Mutating a nanobody against a fungal BolA-like protein

The target, a BolA-like protein from Basidiomycota: MSDSAAASGSGSITASIKHKLTSSLQPTKLEVRNDSAKHAHHAAMVAQGGGSGETHFFVEITSPAFEGKTQIARHRQINTLLSDEFDRGLHALSIRARTPAEQAKAEAAAVP

The starting binder, a 125-residue nanobody: QVQLQESGGGLVQAGGSLRLSCAASGHTFSLAVMGWFRQAPGKEREFVGAIRLFDDRTSYADSVKDRFTISRDNAKNTVYLEMNNLKPEDTAVYYCAATEALLREPRPESDYNYWGQGTQVTVSS

In silico complex, binder last:
Amino acid sequence: MSDSAAASGSGSITASIKHKLTSSLQPTKLEVRNDSAKHAHHAAMVAQGGGSGETHFFVEITSPAFEGKTQIARHRQINTLLSDEFDRGLHALSIRARTPAEQAKAEAAAVP
Amino acid sequence: QVQLQESGGGLVQAGGSLRLSCAASGHTFSLAVMGWFRQAPGKEREFVGAIRLFDDRTSYADSVKDRFTISRDNAKNTVYLEMNNLKPEDTAVYYCAATEALLREPRPESDYNYWGQGTQVTVSS
Repeated sequence: MSDSAAASGSGSITASIKHKLTSSLQPTKLEVRNDSAKHAHHAAMVAQGGGSGETHFFVEITSPAFEGKTQIARHRQINTLLSDEFDRGLHALSIRARTPAEQAKAEAAAVP
Repeated sequence: QVQLQESGGGLVQAGGSLRLSCAASGHTFSLAVMGWFRQAPGKEREFVGAIRLFDDRTSYADSVKDRFTISRDNAKNTVYLEMNNLKPEDTAVYYCAATEALLREPRPESDYNYWGQGTQVTVSS
């Protein structure tokens, strides 16, 4: 992993996650958040150079492709889609994966 | 929010067996990995083993490989640690841990968000 690999440039893990999820799942909502800074003290201590800066991500994704799938099945699908990214330094991926109906329900429940 | 509760600890003779249980409650369908860690007196907490919930793939620390087995019961949201051929050096407080993140490597404890209170295992010689 390289210190210069943070969120910019060609081949970044952030860009690769966005590309693969968009092309494979055609989401109606996609947020890819780099949470590596919340874990930087561990990565920096282990890596001796401040870490890669692209190790911990949160993904929020809404897609009709998840219709009829359990959360376990959605996790399995995303793990398979991003196997190369795990090989390239993605360490931890937190996922919120919803169908459009689930997303609409969650948004309606959040309105005061 | 997820709560974890370990059970099954106790005193056992060297060469004996114990089975620990970790019951998860709350928002458990979001969990991706569950694992076991242990801490002996005066030592840092160390990884014992973990199970990836979407395919039941397990991994273990070298020191317990071939003696410990992790399994789970999906209907009860419970993970088990079966410990066989126990040795005095296995004496520790055993902690159940869980995370909602898919992990490349389950060994670092910093990747786990939820922790149980721990259960004491004492192996007498």

The site on the target combines helical residues (Q71, I72, H75, R76, I78, N79, F86, D87), strand residues (H56, A92, L93, S94, I95) and loop residues (H41, L90, H91). The binder starts with CDR1 residue F29 against target Q71, CDR2 residue F54 against the neighbouring helical surface, and CDR3 along the target's strand. Numbering runs sequentially along each chain, without an antibody scheme.

Every structure and effect here comes from comparing computed models, and none is measured. All mutations are in the binder, and each variant is built on and compared with the template, the best design so far.

With L102→I/L103→I/D111→N, is the binder predicted to become less sticky? Yes, less sticky. In the template, L102 lies against target H75, N79, L93 and I95, L103 rests on target A92, and D111 hydrogen-bonds to target H56 and H91. The variant has no reliable placement. Isoleucine's branch near the backbone may fit poorly, or aspartate's charge may be missed.

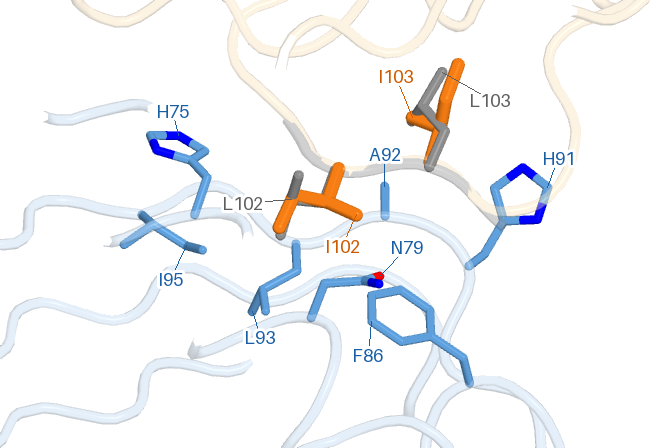
L102→I and L103→I near target H75, A92 and L93, with old side chains gray, new ones orange and target residues blue. Throughout, dashed lines are the polar contacts of just the one model drawn; a bond that most other predictions lack is treated as absent in the text.

Does R52→K sacrifice predicted binding strength? Yes, strength is sacrificed. R52 in CDR2 only grazes target N79, yet with lysine the model cannot settle on a pose. Both are positive, so arginine's reach or flat hydrogen-bonding tip may matter in a way this light contact does not reveal.

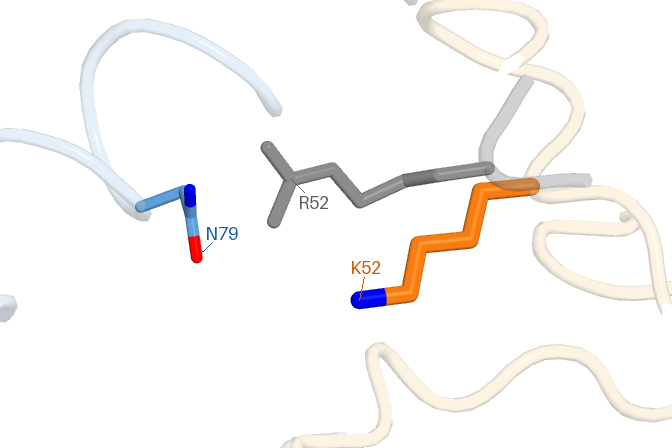
R52→K beside target N79.

Suppose the budget covers only variants predicted to improve binding. Does F54→L/L103→F/E105→P qualify? It doesn't; predicted binding falls sharply. F54 packs against target R76 and N79, L103 against target A92, and E105 brushes target H91. No dependable pose remains. A lost ring, added bulk and a proline constraining CDR3 are all possible causes.

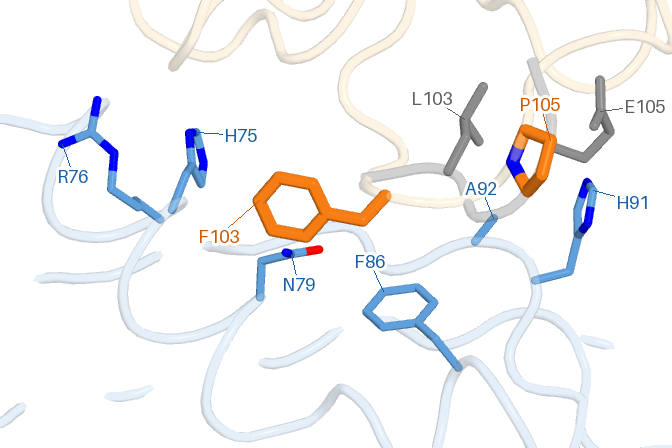
L103→F and E105→P overlaid on the template's pose, near target H91 and A92.

How does predicted binding shift, if at all, with F54→Y/L102→F/E105→Q? It shifts far downward, and the binder's position becomes uncertain. L102 sits between the target's helix and strand, where a rigid ring may be too large. The added hydroxyl at 54 and the lost charge at 105 cannot be judged separately.

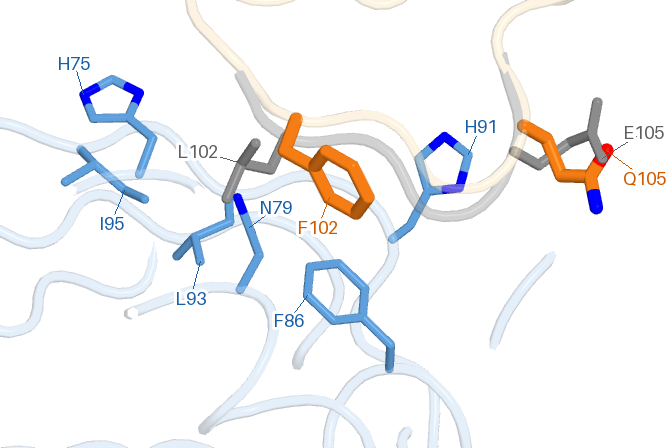
L102→F and E105→Q with target H75, N79, H91 and L93.

Is L31→F expected to bind better or worse than the template? Better, and it becomes the template. L31 in CDR1 has no consistent contact, while phenylalanine just reaches target H75. The larger ring may extend the edge of the interface or steady the loop, though so faint a contact explains little.

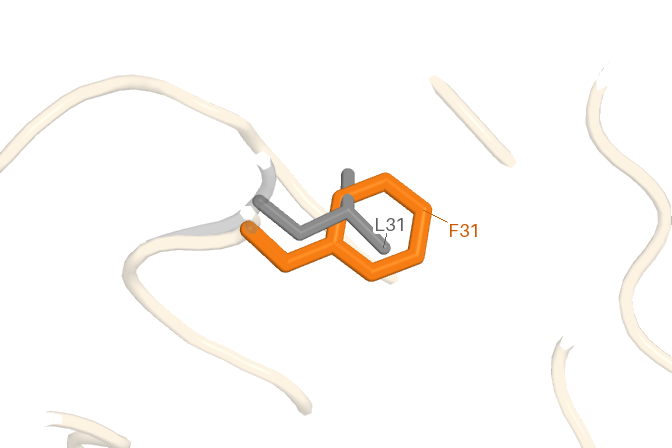
L31→F, with no target residue near enough to be drawn.

Does R52→W/A101→Y/D111→N leave the target more firmly bound in the model? No, much less firmly, with no trustworthy pose. The template has R52 near target N79, A101 against target S94, and D111 hydrogen-bonded to target H91. Two large rings may crowd the interface, and neutralizing D111 may weaken its pairing with histidine.

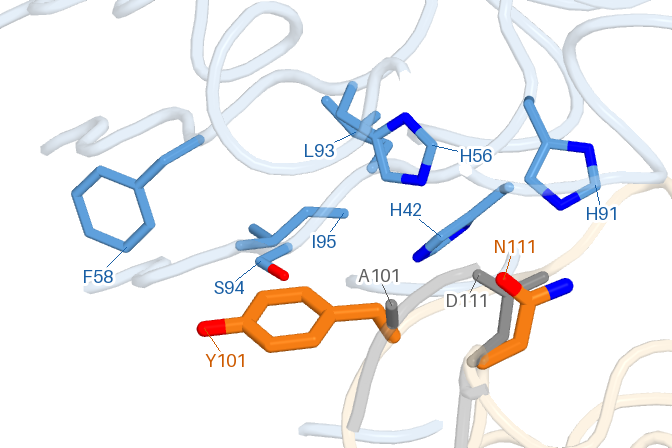
A101→Y and D111→N overlaid on the template's pose, near target H56, H91 and S94.

Should F54→Y/L102→P/R104→G make the binder less sticky? Yes, far less sticky by prediction, and no clear pose emerges. In the template, F54 lies on the target helix, while L102 and R104 form backbone hydrogen bonds with target L93 and H91. Proline has no backbone NH to donate, and glycine removes the side chain covering target F86, so either could undo this pairing.

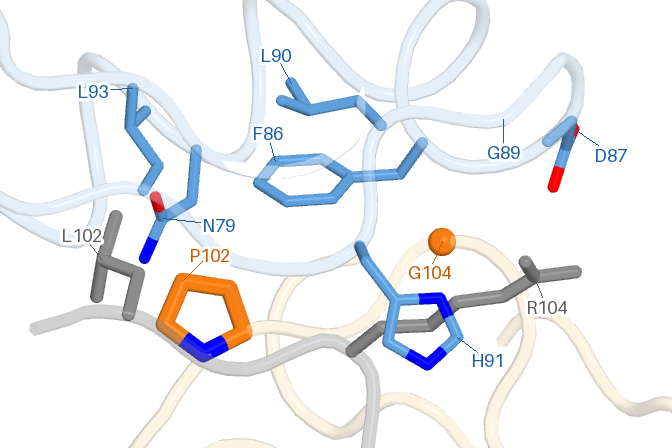
L102→P and R104→G with target F86, H91 and L93.

Does F54→Y/R104→H/E105→R cost any predicted strength? No, strength improves, and all three mutations enter the template. Y54 keeps the backbone hydrogen bond to target R76 and the packing on R76 and N79, while trading target I72 for H75. H104 gives up arginine's hydrogen bond to the backbone of target F86 and its packing on target H91, but still covers F86 and pairs with H91 through the backbone. R105, like glutamate, barely reaches H91. The gain belongs to the three together.

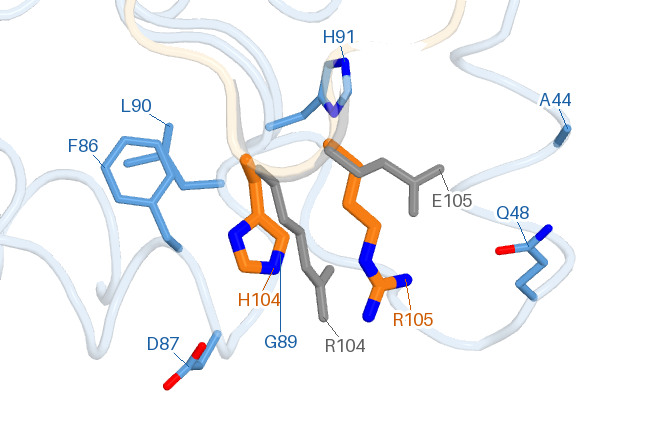
R104→H and E105→R near target F86, D87 and H91.

If only predicted improvements are worth paying for, does D55→E/L103→K/R105→H make the cut? It doesn't; predicted binding drops steeply. In the template, D55 skims target R76 and N79, L103 rests on target A92, and R105 skims target H91. The variant cannot be placed with confidence. Putting a charge against the nonpolar A92 is one plausible cause.

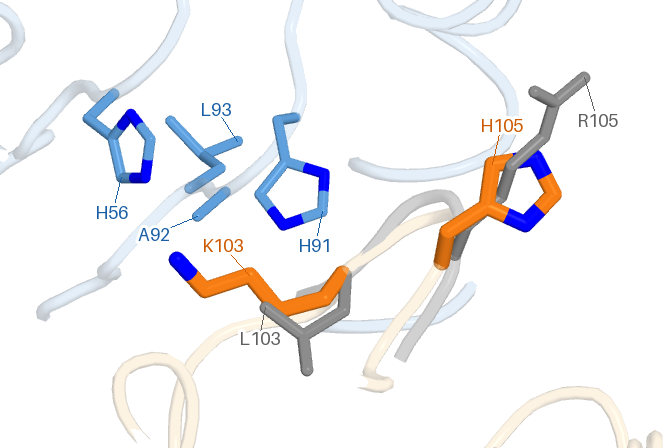
L103→K and R105→H overlaid on the template's pose, near target H91 and A92.

Which way does F31→V/L53→F/H104→L move predicted binding? Far downward, leaving the pose unresolved. F31 and L53 lightly touch target I72, F31 also reaches target H75, and H104 packs on target F86. Shrinking 31 while enlarging 53 may disturb the fit at the helix, and leucine may suit F86 less well than histidine or arginine does.

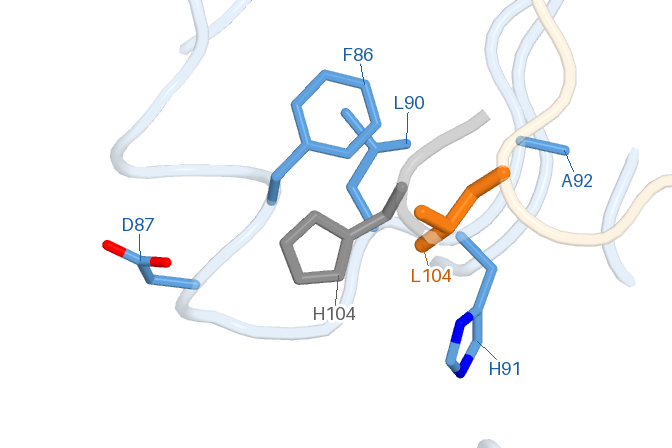
H104→L with target F86, L90 and H91.

Before ordering A32→P/Y54→V/E100→D, should we expect better or worse binding? Much worse, although the binder still docks. P32 presses on target H75, which alanine only grazed, and D100 stays marginal there. V54 keeps tyrosine's contacts and adds target I72. Elsewhere, binder R52 gains a hydrogen bond to target N79 and binder L102 reaches target F86, but binder R72 comes close to target R76. Repulsion between those arginines, or the lost tyrosine, may outweigh the extra contacts.

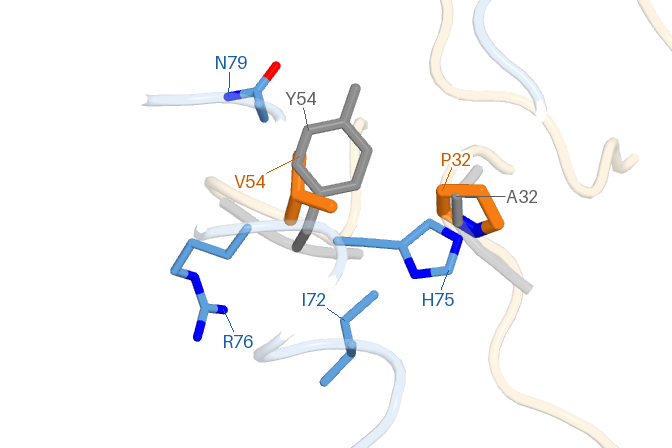
Y54→V and A32→P beside target I72, H75, R76 and N79.

Is the target predicted to be held more firmly with F29→E/R105→E/P106→L? Yes, more firmly, and this is the new template. F29 no longer has a steady contact by this stage, while E29 lightly meets target Q71. The restored E105 packs on target H91, which R105 only brushed, and binder D111 regains its hydrogen bond to target H56. Neither residue at 106 makes lasting contact. Removing proline may let CDR3 settle better, but no mutation is tested alone.

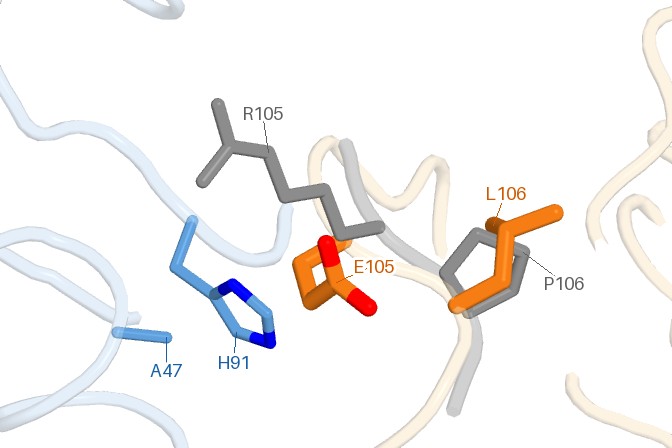
R105→E and P106→L near target A47 and H91.

With R52→I/Y54→V/E100→Q, does modelled stickiness decline? Yes, greatly, and no convincing pose is found. Y54 covers target H75, R76 and N79, whereas R52 only just reaches target N79 and E100 target L93 and I95. Two short, branched side chains in CDR2 may leave the helix poorly covered.

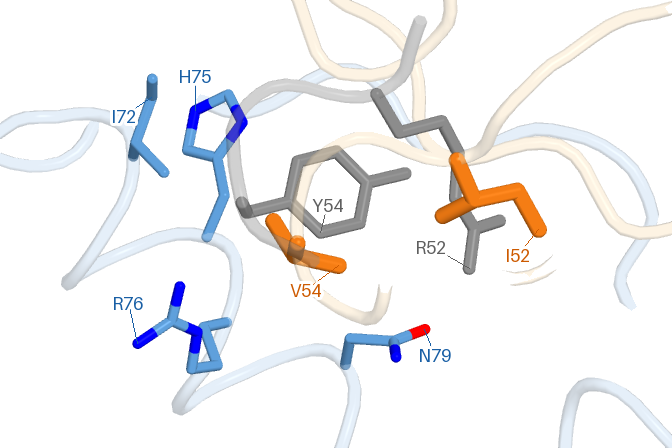
Y54→V and R52→I beside target H75, R76 and N79.

Does A101→L/E105→Q/P108→V give up predicted strength? No, strength is about the same, so the template stays. L101 packs on target S94, which alanine now only skims. Q105 loosens the contact with target H91 and brushes target Q48, V108 remains as peripheral as proline, and binder D111 loses its bond to target H56. Small gains and losses may cancel.

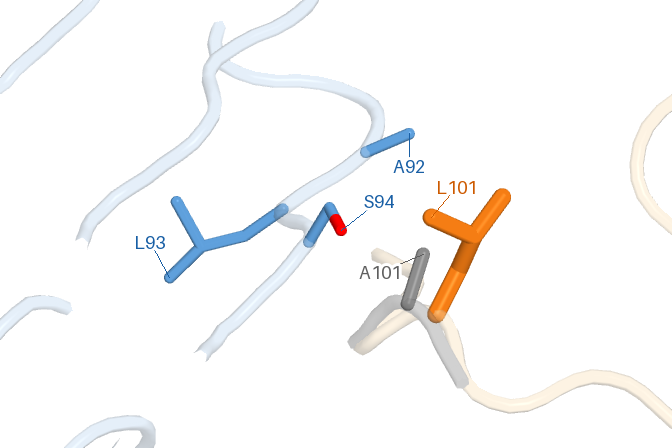
A101→L along target A92, L93 and S94.

On a budget reserved for predicted gains, does R52→I/L102→I/L103→V qualify? It doesn't; predicted binding falls a long way, with no reliable pose. Both template leucines lie along target A92 and L93, and their replacements branch closer to the backbone, which may spoil that fit. Losing R52 near target N79 could also account for the drop.

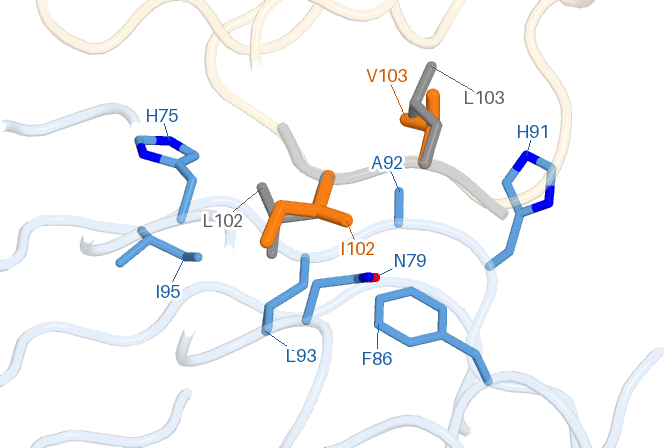
L102→I and L103→V with target H75, A92, L93 and I95.

Does Y54→F shift predicted binding? It shifts far downward. F54 keeps the packing on target H75, R76 and N79 and the backbone bond to R76, and adds target I72, so the contacts do not explain the loss. Tyrosine's hydroxyl may suit this polar surface or help position the ring. Earlier templates dock with F54, so the size of the effect may depend on the surrounding mutations.

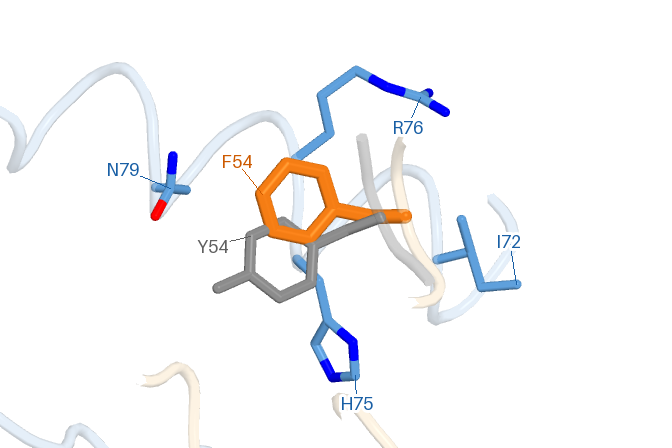
Y54→F beside target I72, H75, R76 and N79.

Would Y54→E be expected to bind better or worse than the template? Much worse, and the model no longer places it confidently. Glutamate might seem a natural partner for target R76, but it lacks the broad face that tyrosine lays across target H75, R76 and N79. With the phenylalanine result, this suggests that both ring and hydroxyl count.

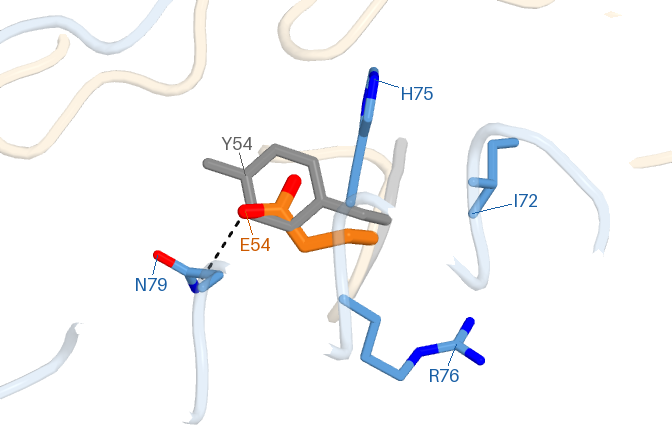
Y54→E with target H75, R76 and N79.

The best design is the template carrying F29→E/L31→F/F54→Y/R104→H/P106→L, which has a confidently modelled interface and is predicted to bind far better than the starting binder: QVQLQESGGGLVQAGGSLRLSCAASGHTESFAVMGWFRQAPGKEREFVGAIRLYDDRTSYADSVKDRFTISRDNAKNTVYLEMNNLKPEDTAVYYCAATEALLHELRPESDYNYWGQGTQVTVSS

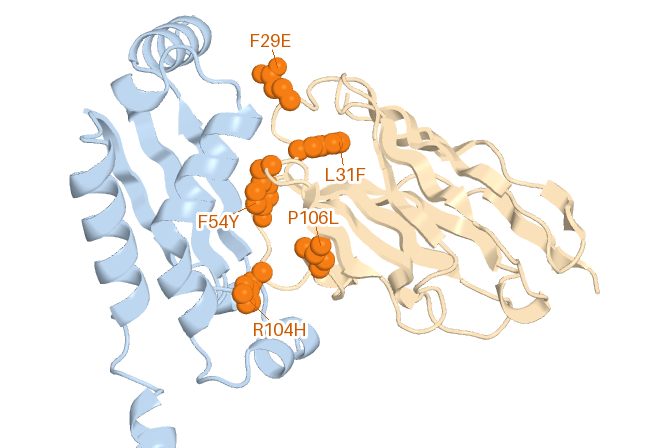
The whole final complex, with the target pale blue, the binder pale orange and side chains that differ from the start as orange spheres.

Against this target, the predictions favor a binder that covers the helix with CDR2 and pairs with H91 and L93 through the CDR3 backbone. Single mutations give the clearest guidance: tyrosine at binder position 54 over target H75, R76 and N79, arginine rather than lysine at 52, and phenylalanine rather than leucine at 31.

In CDR3, the favored arrangement has L102 between the target's helix and strand, L103 on target A92, H104 on target F86, E105 against target H91, and D111 hydrogen-bonded to target H56 and H91. These preferences are less certain because they come from combined mutations, and positions 101, 105 and 108 tolerate some change. The predictions argue against replacing either leucine, neutralizing D111, putting glycine or leucine at 104, or exchanging Y54 for phenylalanine, valine or glutamate, even when the exchange adds contacts.